The target was the pilin structural protein SafD/pilus assembly protein of Salmonella enterica I: AEKLQTTLRVGTYFRAGHVPDGMVLAQGWVTYHGSHSGFRVWSDEQKAGNTPTVLLLSGQQDPRHHIQVRLEGEGWQPDTVSGRGAILRTAADNASFSVVVDGNQEVPADTWTLDFKACALAQEDTDNKQGSFLPNSEQQKSVDIVFSS

The starting design was a 66-residue minibinder: MEKELPVTERTYVIHFPDPDDEDADSYSYTIQNTYDEETDTYEVVITYYNKNGEIVKVEVIELEAQ

In silico complex, binder last:
């Protein structure tokens, strides 16, 4: 069966205050065993600025709190045509990327959300599946992780 | 023309506690989100790790696509 799997490992040991450029906040993996030409990872609601791989996150306690992060990884390229995140062109079943702090920042105490979408990319083949449709949307039942009481 | 095969979407939480909060616990966790085309569902597995890297909790949640 063709299954798309995404895994994100969110690190700990973060503390409010000064955070350096490139500090890793999370490691991500995408896996797809079906035929594909690449992977895309992106966020529709949190994209910031002109660089498709840069996201601006808002704080849960105070929406005026922000942290700027970027997607990066070997072989991943910003999709400057669509503005939608990063693309890795590969037929390999697995790919990995990182979410890192984008520039030195002063980060207030807060909890941040990161909304990711991921997919595999494939060339549409009308000869094989006439009338077949992929789900265009996903109803997400959010799973919130709260570290403190 | 390229198409986007099953799109997954998930919200992740990143916590930056106050450095003066001595009671703040830090966990690392993983979220594995798998779309099963046969059932049109997502399986979400969340694994929580303590500071020593040991698994302390695993949650499995099934979500239906809309």
């Amino acid at each position: 069966a063709e299954k798309l799997q995404t895994t994100l490992r969110v690190g700990t040991y973060f503390r409010a205050g000064h955070v350096p450029d490139g500090m890793v906040l999370a490691q991500g993996w995408v896996t797809y065993h079906g035929s594909h030409s690449g992977f895309r990872v992106w966020s529709d609601e949190q994209k910031a600025g002109n660089t498709p791989t840069v996201l601006l996150l808002s704080g849960q306690q105070d929406p005026r709190h922000h942290i700027q992060v970027r997607l990066e990884g070997e072989g991943w390229q910003p999709d400057t045509v669509s503005g939608r995140g990063a693309i890795l062109r590969t037929a390999a079943d697995n790919a990995s990327f990182s979410v890192v702090v984008d520039g030195n920042q002063e980060v207030p105490a807060d909890t941040w959300t990161l909304d990711f979408k991921a997919c595999a990319l494939a060339q549409e083949d009308t000869d094989n599946k006439q009338g077949s449709f992929l789900p265009n949307s996903e109803q997400q039942k959010s799973v919130d992780i709260v570290f403190s009481s | 023309m390229e198409k986007e095969l099953p799109v997954t979407e998930r919200t992740y939480v990143i916590h930056f506690p106050d450095p003066d909060d001595e009671d703040a616990d830090s966990y690392s966790y993983t979220i594995q989100n798998t779309y099963d085309e046969e059932t049109d569902t997502y399986e979400v597995v969340i694994t929580y790790y303590n500071k020593n890297g040991e698994i302390v909790k695993v949650e499995v949640i099934e979500l239906e696509a809309q």

At the modelled site, the binder's first two strands paired backbone to backbone with the target between D110 and E124, while its third strand paired with target L4 to V10. Hydrophobic side chains lay between these target segments, and binder E2 and E4 met target arginines at one end. All structures and binding effects described here were computed rather than measured. Each mutant was built on the best design so far, called the reference, and compared with it.

The first mutant was N33->Y, at a third-strand residue that shared a backbone hydrogen bond with target T6. The prediction was that it weakened binding. No reliable pose emerged to show why, and the starting design remained the reference.

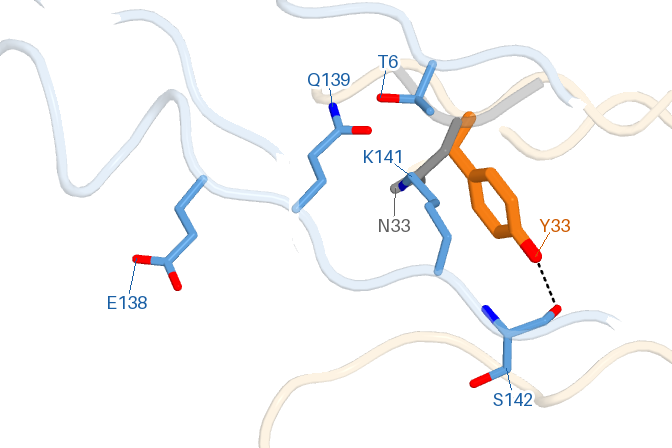
N33->Y near target T6 and K141, with the old side chain gray, the new one orange and target residues blue. In every panel, a dashed line is a polar contact in that particular model; the text goes by what most predictions agree on, which may be fewer bonds.

In M1->D + S26->Y + Y27->A, binder M1 had paired with the backbone of target E124, loop residue S26 had grazed target T12, Y13 and R15, and Y27 had rested on target F147. Introducing these changes gave a predicted improvement in binding, and the mutant became the reference. Both Y26 and A27 hydrogen-bonded to target T12, with A27 pairing backbone to backbone. This longer strand pairing may have outweighed the like charges of D1 and target E124, though no change was tested alone.

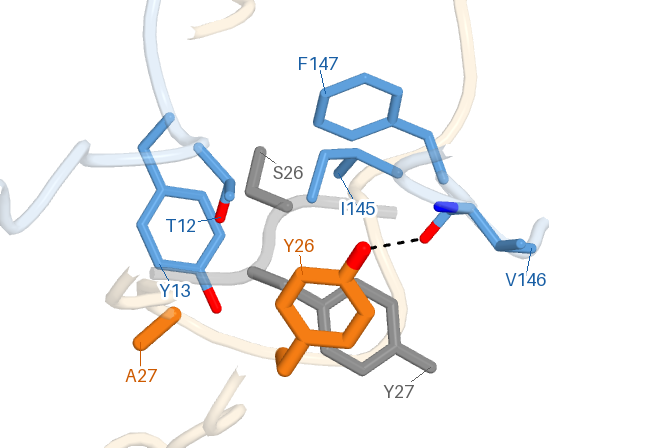
Y27->A and S26->Y overlaid near target T12, Y13 and F147.

R10->N altered a second-strand residue that paired with target F116 and also hydrogen-bonded to the backbone of target Q140. With it, the modelled complex was weaker. N10 kept the pairing but lost the bond to Q140, probably because asparagine lacked arginine's reach.

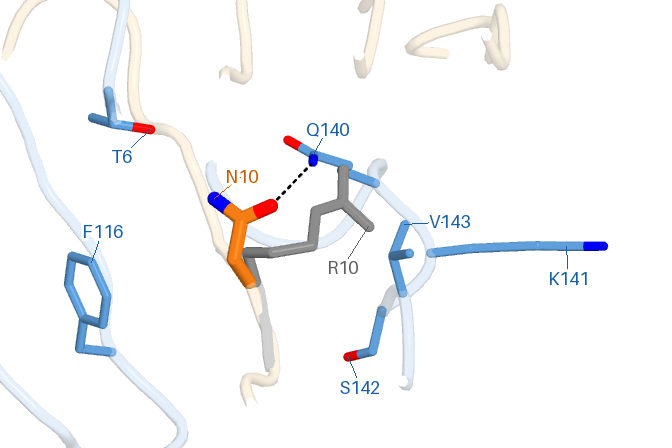
R10->N with target F116 and Q140.

L5->D + P17->L + D36->Q involved L5, which paired with target A120 and lay against A122 and G131; P17, which met target R15 and A16; and D36, which touched target K3. The calculation indicated that the set greatly weakened binding. L17 gained contacts with target Y13 and F14, but Q36 found no lasting partner, and D5 gave up the A120 pairing and lay against target P135. A charge in a hydrophobic position was a plausible, unisolated cause.

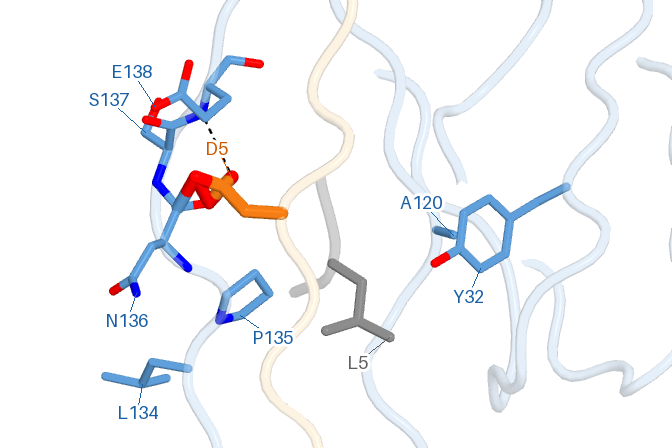
L5->D with target Y32, A120 and P135.

In Y12->I + N33->Y, Y12 had paired with target L114 and leaned on L8 and F116, while N33 had paired with target T6. The result was a predicted improvement in binding, and both changes entered the reference. Each position kept its pairing; I12 added contacts with target V10 and A26, and Y33 lay against target T6 and V143. Since N33->Y alone had fared worse in the starting design, either isoleucine's fit among the hydrophobic residues drove the gain or the tyrosine's effect depended on its background.

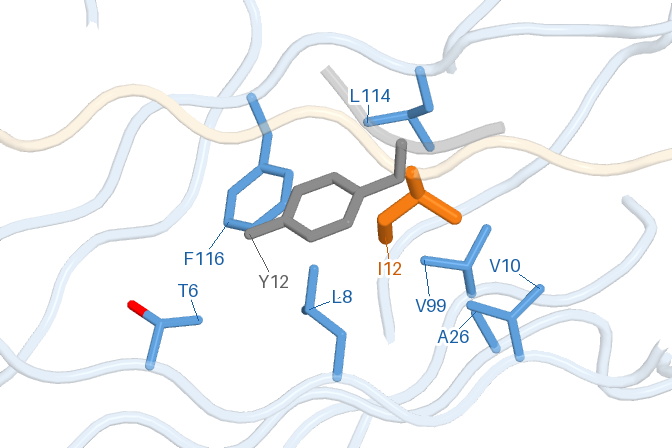
Y12->I with target L8, V10, A26 and F116.

E2->D + E4->K changed the first-strand glutamates, E2 having formed a salt bridge with target R89, and E4 with target R40 and R84. The complex was predicted to be far weaker. It had no dependable pose, but a lysine facing arginines would be expected to turn attraction into repulsion, and the shorter aspartate may have added to the loss.

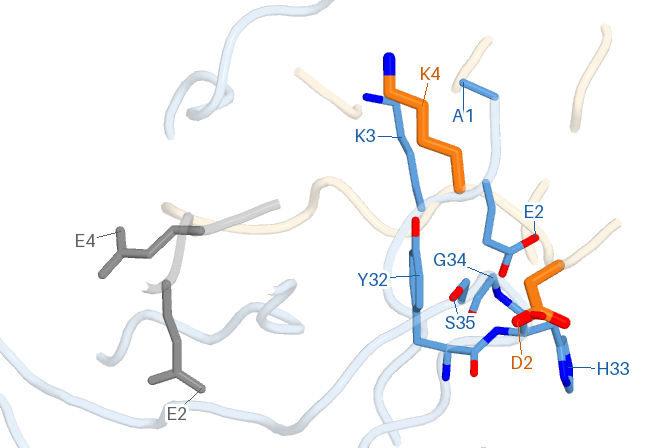
E4->K and E2->D overlaid near target Y32, H33 and S35.

H15->P replaced a second-strand histidine that hydrogen-bonded to target T111 and touched F147. The prediction was that it strengthened binding, and it was carried into the reference. P15 lay against target T12, and binder D18 gained a hydrogen bond to target R15, while I12 exchanged target A26 and F116 for L114. Proline often disrupts strands, but here, near the strand's end, it may have stiffened the backbone in a suitable shape.

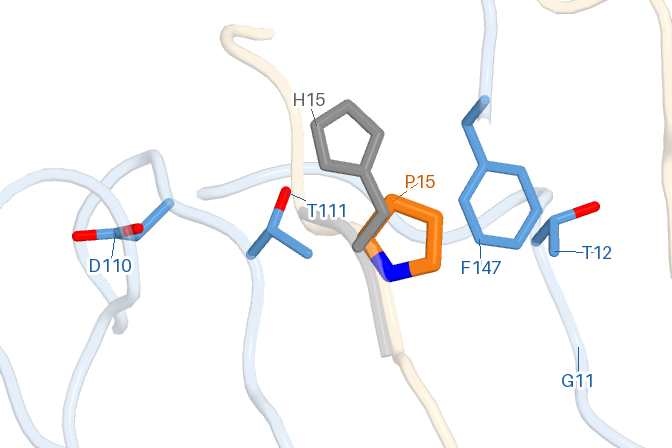
H15->P with target T12, T111 and F147.

In L5->I + D21->L, L5 had nestled against target Y32, A120 and A122, and loop residue D21 had hydrogen-bonded to target R15. These changes brought a steep decline in predicted binding, with no trustworthy pose. Isoleucine's branch close to the backbone may have fitted poorly, or the loop may have needed its acid near the target arginine.

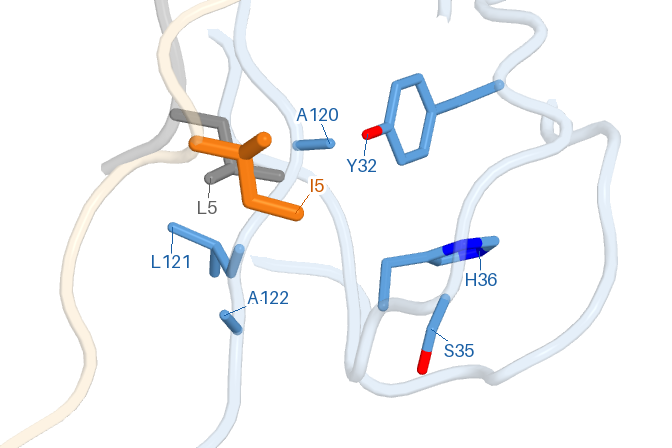
L5->I with target Y32, A120 and A122.

K3->E + I14->K + Q32->L changed K3, paired with target A122; I14, set against target V10, F14 and L25; and Q32, which touched target T7. The modelled complex was much weaker and its geometry uncertain. Burying a lysine among hydrophobic residues seemed the likeliest cost, although E3 also brought an acid close to target E124.

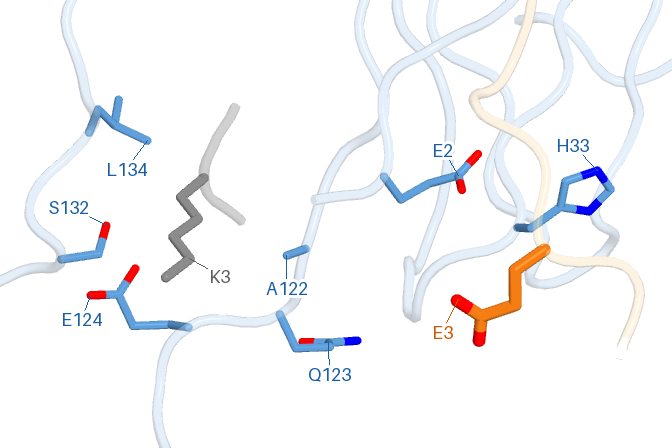
K3->E overlaid near target A122 and E124.

I14->Y + Y35->W enlarged the same I14 along with Y35, which lay on target K3 and Q5 and hydrogen-bonded to the latter. The calculation suggested that the pair weakened binding greatly, and it yielded no credible pose. Either larger ring could have crowded its site.

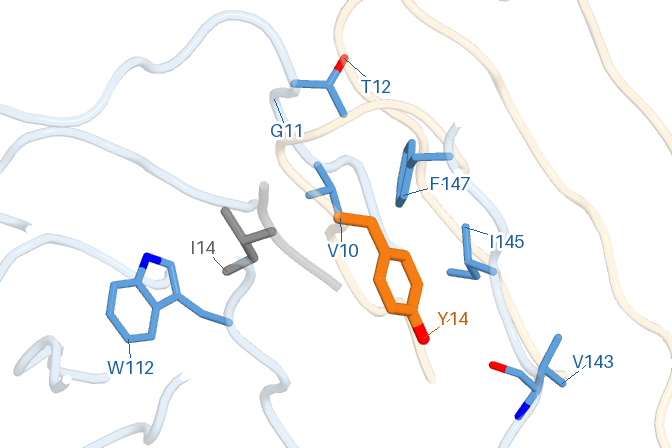
I14->Y overlaid near target V10, G11 and W112.

In E4->Q + E9->D + D25->E, E4 had bridged to target R40 and R84, E9 had rested on target K117, and D25 had lacked a stable partner. Introducing them produced a large predicted decline in binding, and the binder could not be placed reliably. Glutamine preserved the size of E4 without its charge, so lost salt bridges were a reasonable suspect, though the other changes could have contributed.

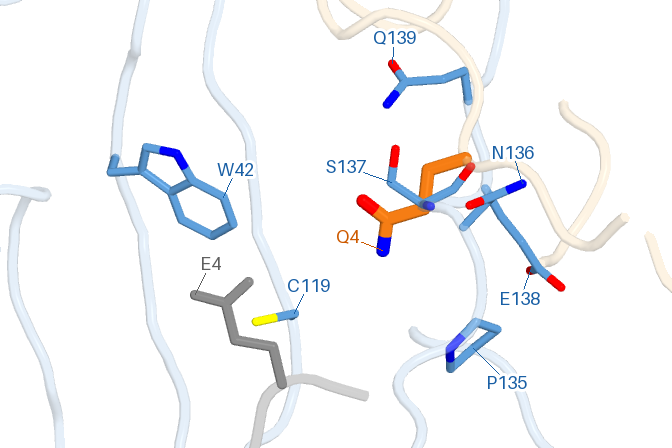
E4->Q overlaid near target W42 and C119.

E4->D + F16->V + Y42->W again changed the arginine-binding E4, together with F16, enclosed by target F14, R15, V19, L25, I67, V107 and W112, and Y42, hydrogen-bonded to the backbone of target L4. The complex was computed to be far weaker, without a well-defined pose. Valine would probably have left much of the pocket empty, but aspartate's shorter reach and the loss of the tyrosine hydroxyl were also possible causes.

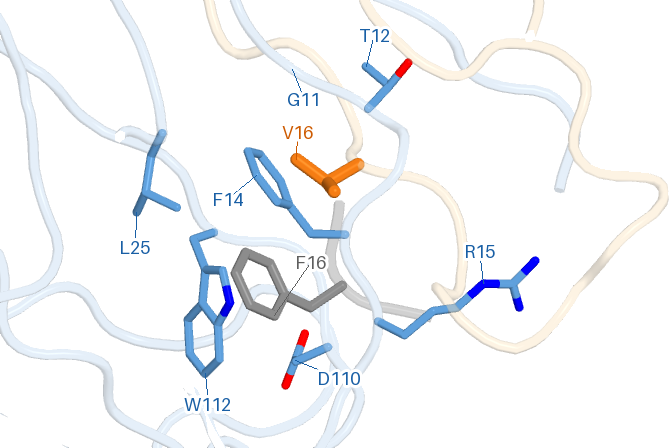
F16->V overlaid near target F14, L25 and W112.

I14->S + E64->S paired a change at I14, in its hydrophobic site, with one at E64, which had no lasting target contact. The prediction was that binding weakened sharply. No pose could be trusted, but the difference in their roles pointed to position 14, where a small polar serine could hardly replace isoleucine's packing.

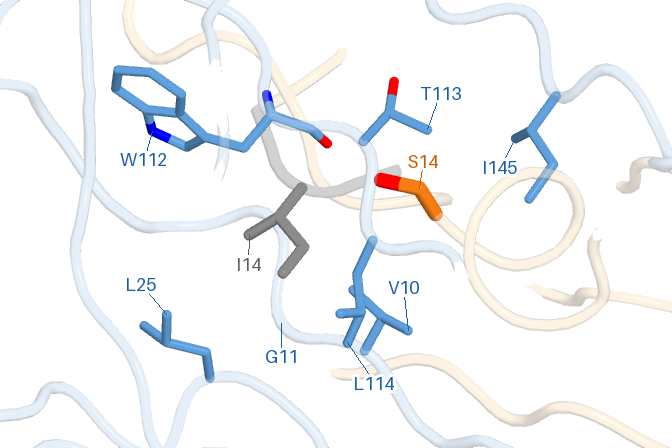
I14->S overlaid near target V10, L25 and W112.

F16->Y + P17->M + Q32->L altered the pocket-bound F16, its neighbour P17 on target R15 and A16, and Q32 on target T7. What followed was a large decline in modelled binding, with the pose unresolved. A hydroxyl may have been unwelcome in the largely nonpolar pocket, and removing proline may have loosened the loop. Q32->L was never tested separately.

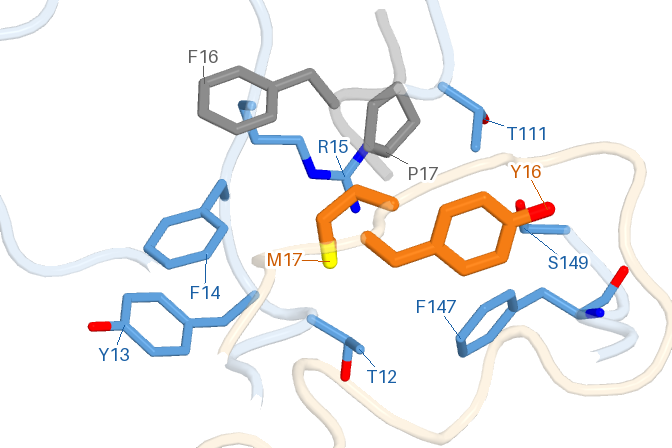
F16->Y and P17->M overlaid near target F14 and R15.

I12->L exchanged isomers at a position that paired with target L114 and lay against L8, V10 and L114. With this change, the predicted complex was far weaker. L12 lost those contacts and only brushed target Q27, and binder D18 and D21 lost their bonds to target R15, suggesting a shifted binder. Isoleucine and the earlier tyrosine both favor strands more than leucine does, which may have mattered, but the contacts did not explain so large an effect.

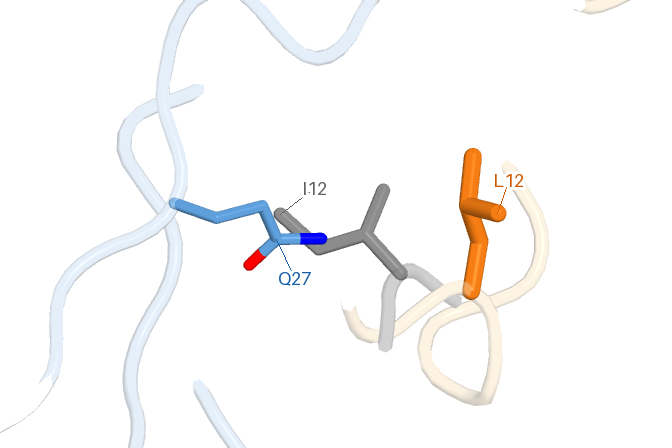
I12->L overlaid near target Q27.

Y35->D replaced the third-strand ring that rested on target K3 and Q5. The calculation indicated that it greatly weakened binding, and no convincing pose remained. Aspartate offers little packing surface and suits strands poorly, which apparently outweighed any attraction to the target lysine.

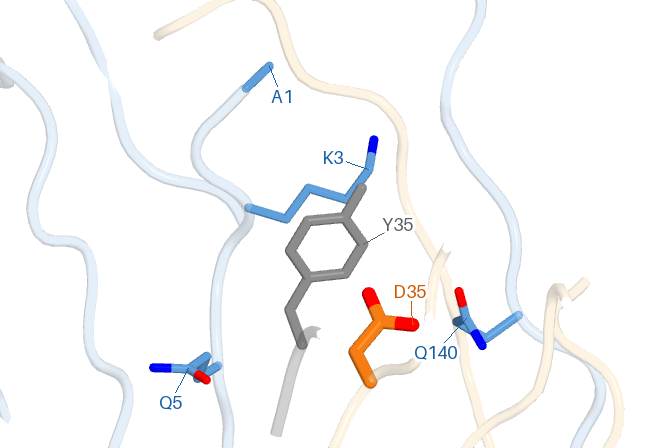
Y35->D overlaid near target K3 and Q5.

In R10->L + V13->S + D40->L, R10 had paired with and leaned on target F116, V13 had grazed target Q60, T113 and their neighbours, and D40 had just reached target K3. Introducing the set gave a steep predicted decline in binding. L10 kept the pairing and touched target T6, S13 hydrogen-bonded to target Q60, and L40 had no stable partner. Binder T8 meanwhile lost its contact with target L4 and a hydrogen bond to A118, so the second strand may have been less well seated.

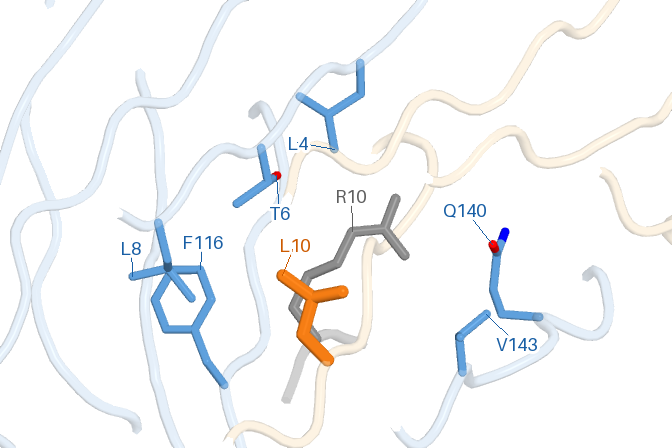
R10->L with target T6 and F116.

I31->V + I46->L changed I31, which paired with and lay against target L8, and I46, which had no persistent target contact. The modelled complex was much weaker and lacked a reliable pose. Valine may have left a gap beside target L8, or the changes may have disturbed the binder's own sheet.

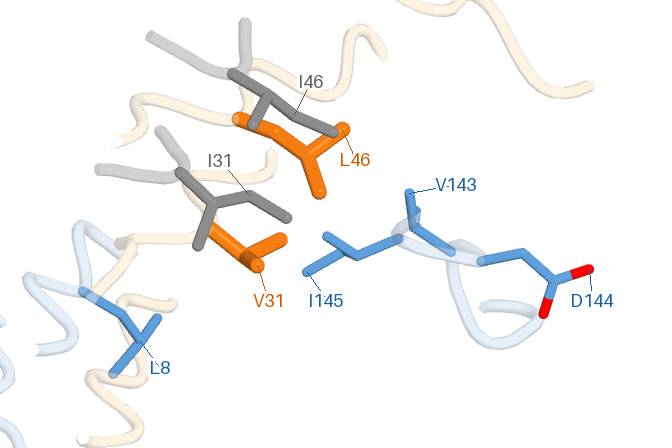
I31->V and I46->L overlaid near target L8 and I145.

The best design carried M1->D + Y12->I + H15->P + S26->Y + Y27->A + N33->Y. It was predicted to bind far better than the start, with a confidently modelled interface.

Its sequence was: DEKELPVTERTIVIPFPDPDDEDADYASYTIQYTYDEETDTYEVVITYYNKNGEIVKVEVIELEAQ

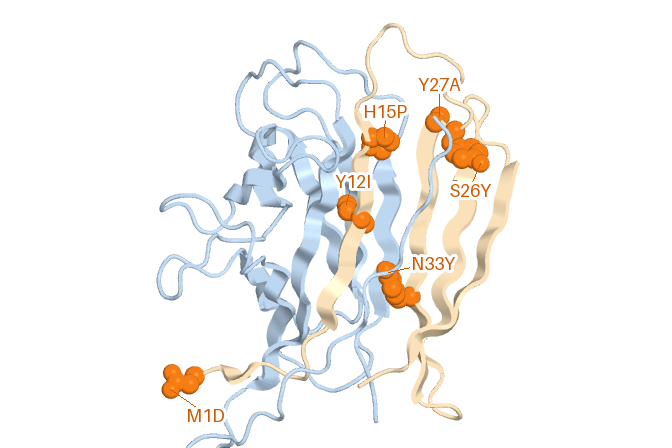
The final complex, with the target pale blue, the binder pale orange and the side chains that differ from the start as orange spheres.

The predictions favored a binder that paired with both target segments, along D110 to E124 and from T6 through T12. Between them, the preferred side chains were isoleucine at binder position 12 and, on evidence from combined changes, leucine at 5, isoleucine at 14 and 31, and phenylalanine in the pocket at 16. Glutamates at 2 and 4 complemented the target arginines. Single changes supported arginine at 10, proline at 15 and tyrosine at 35, whereas Y26, A27 and Y33 were favored only alongside other changes. The predictions argued against polar or charged residues at the hydrophobic positions, removing or reversing the charge at 4, and assuming that a similar side chain, even leucine for isoleucine, would fit equally well.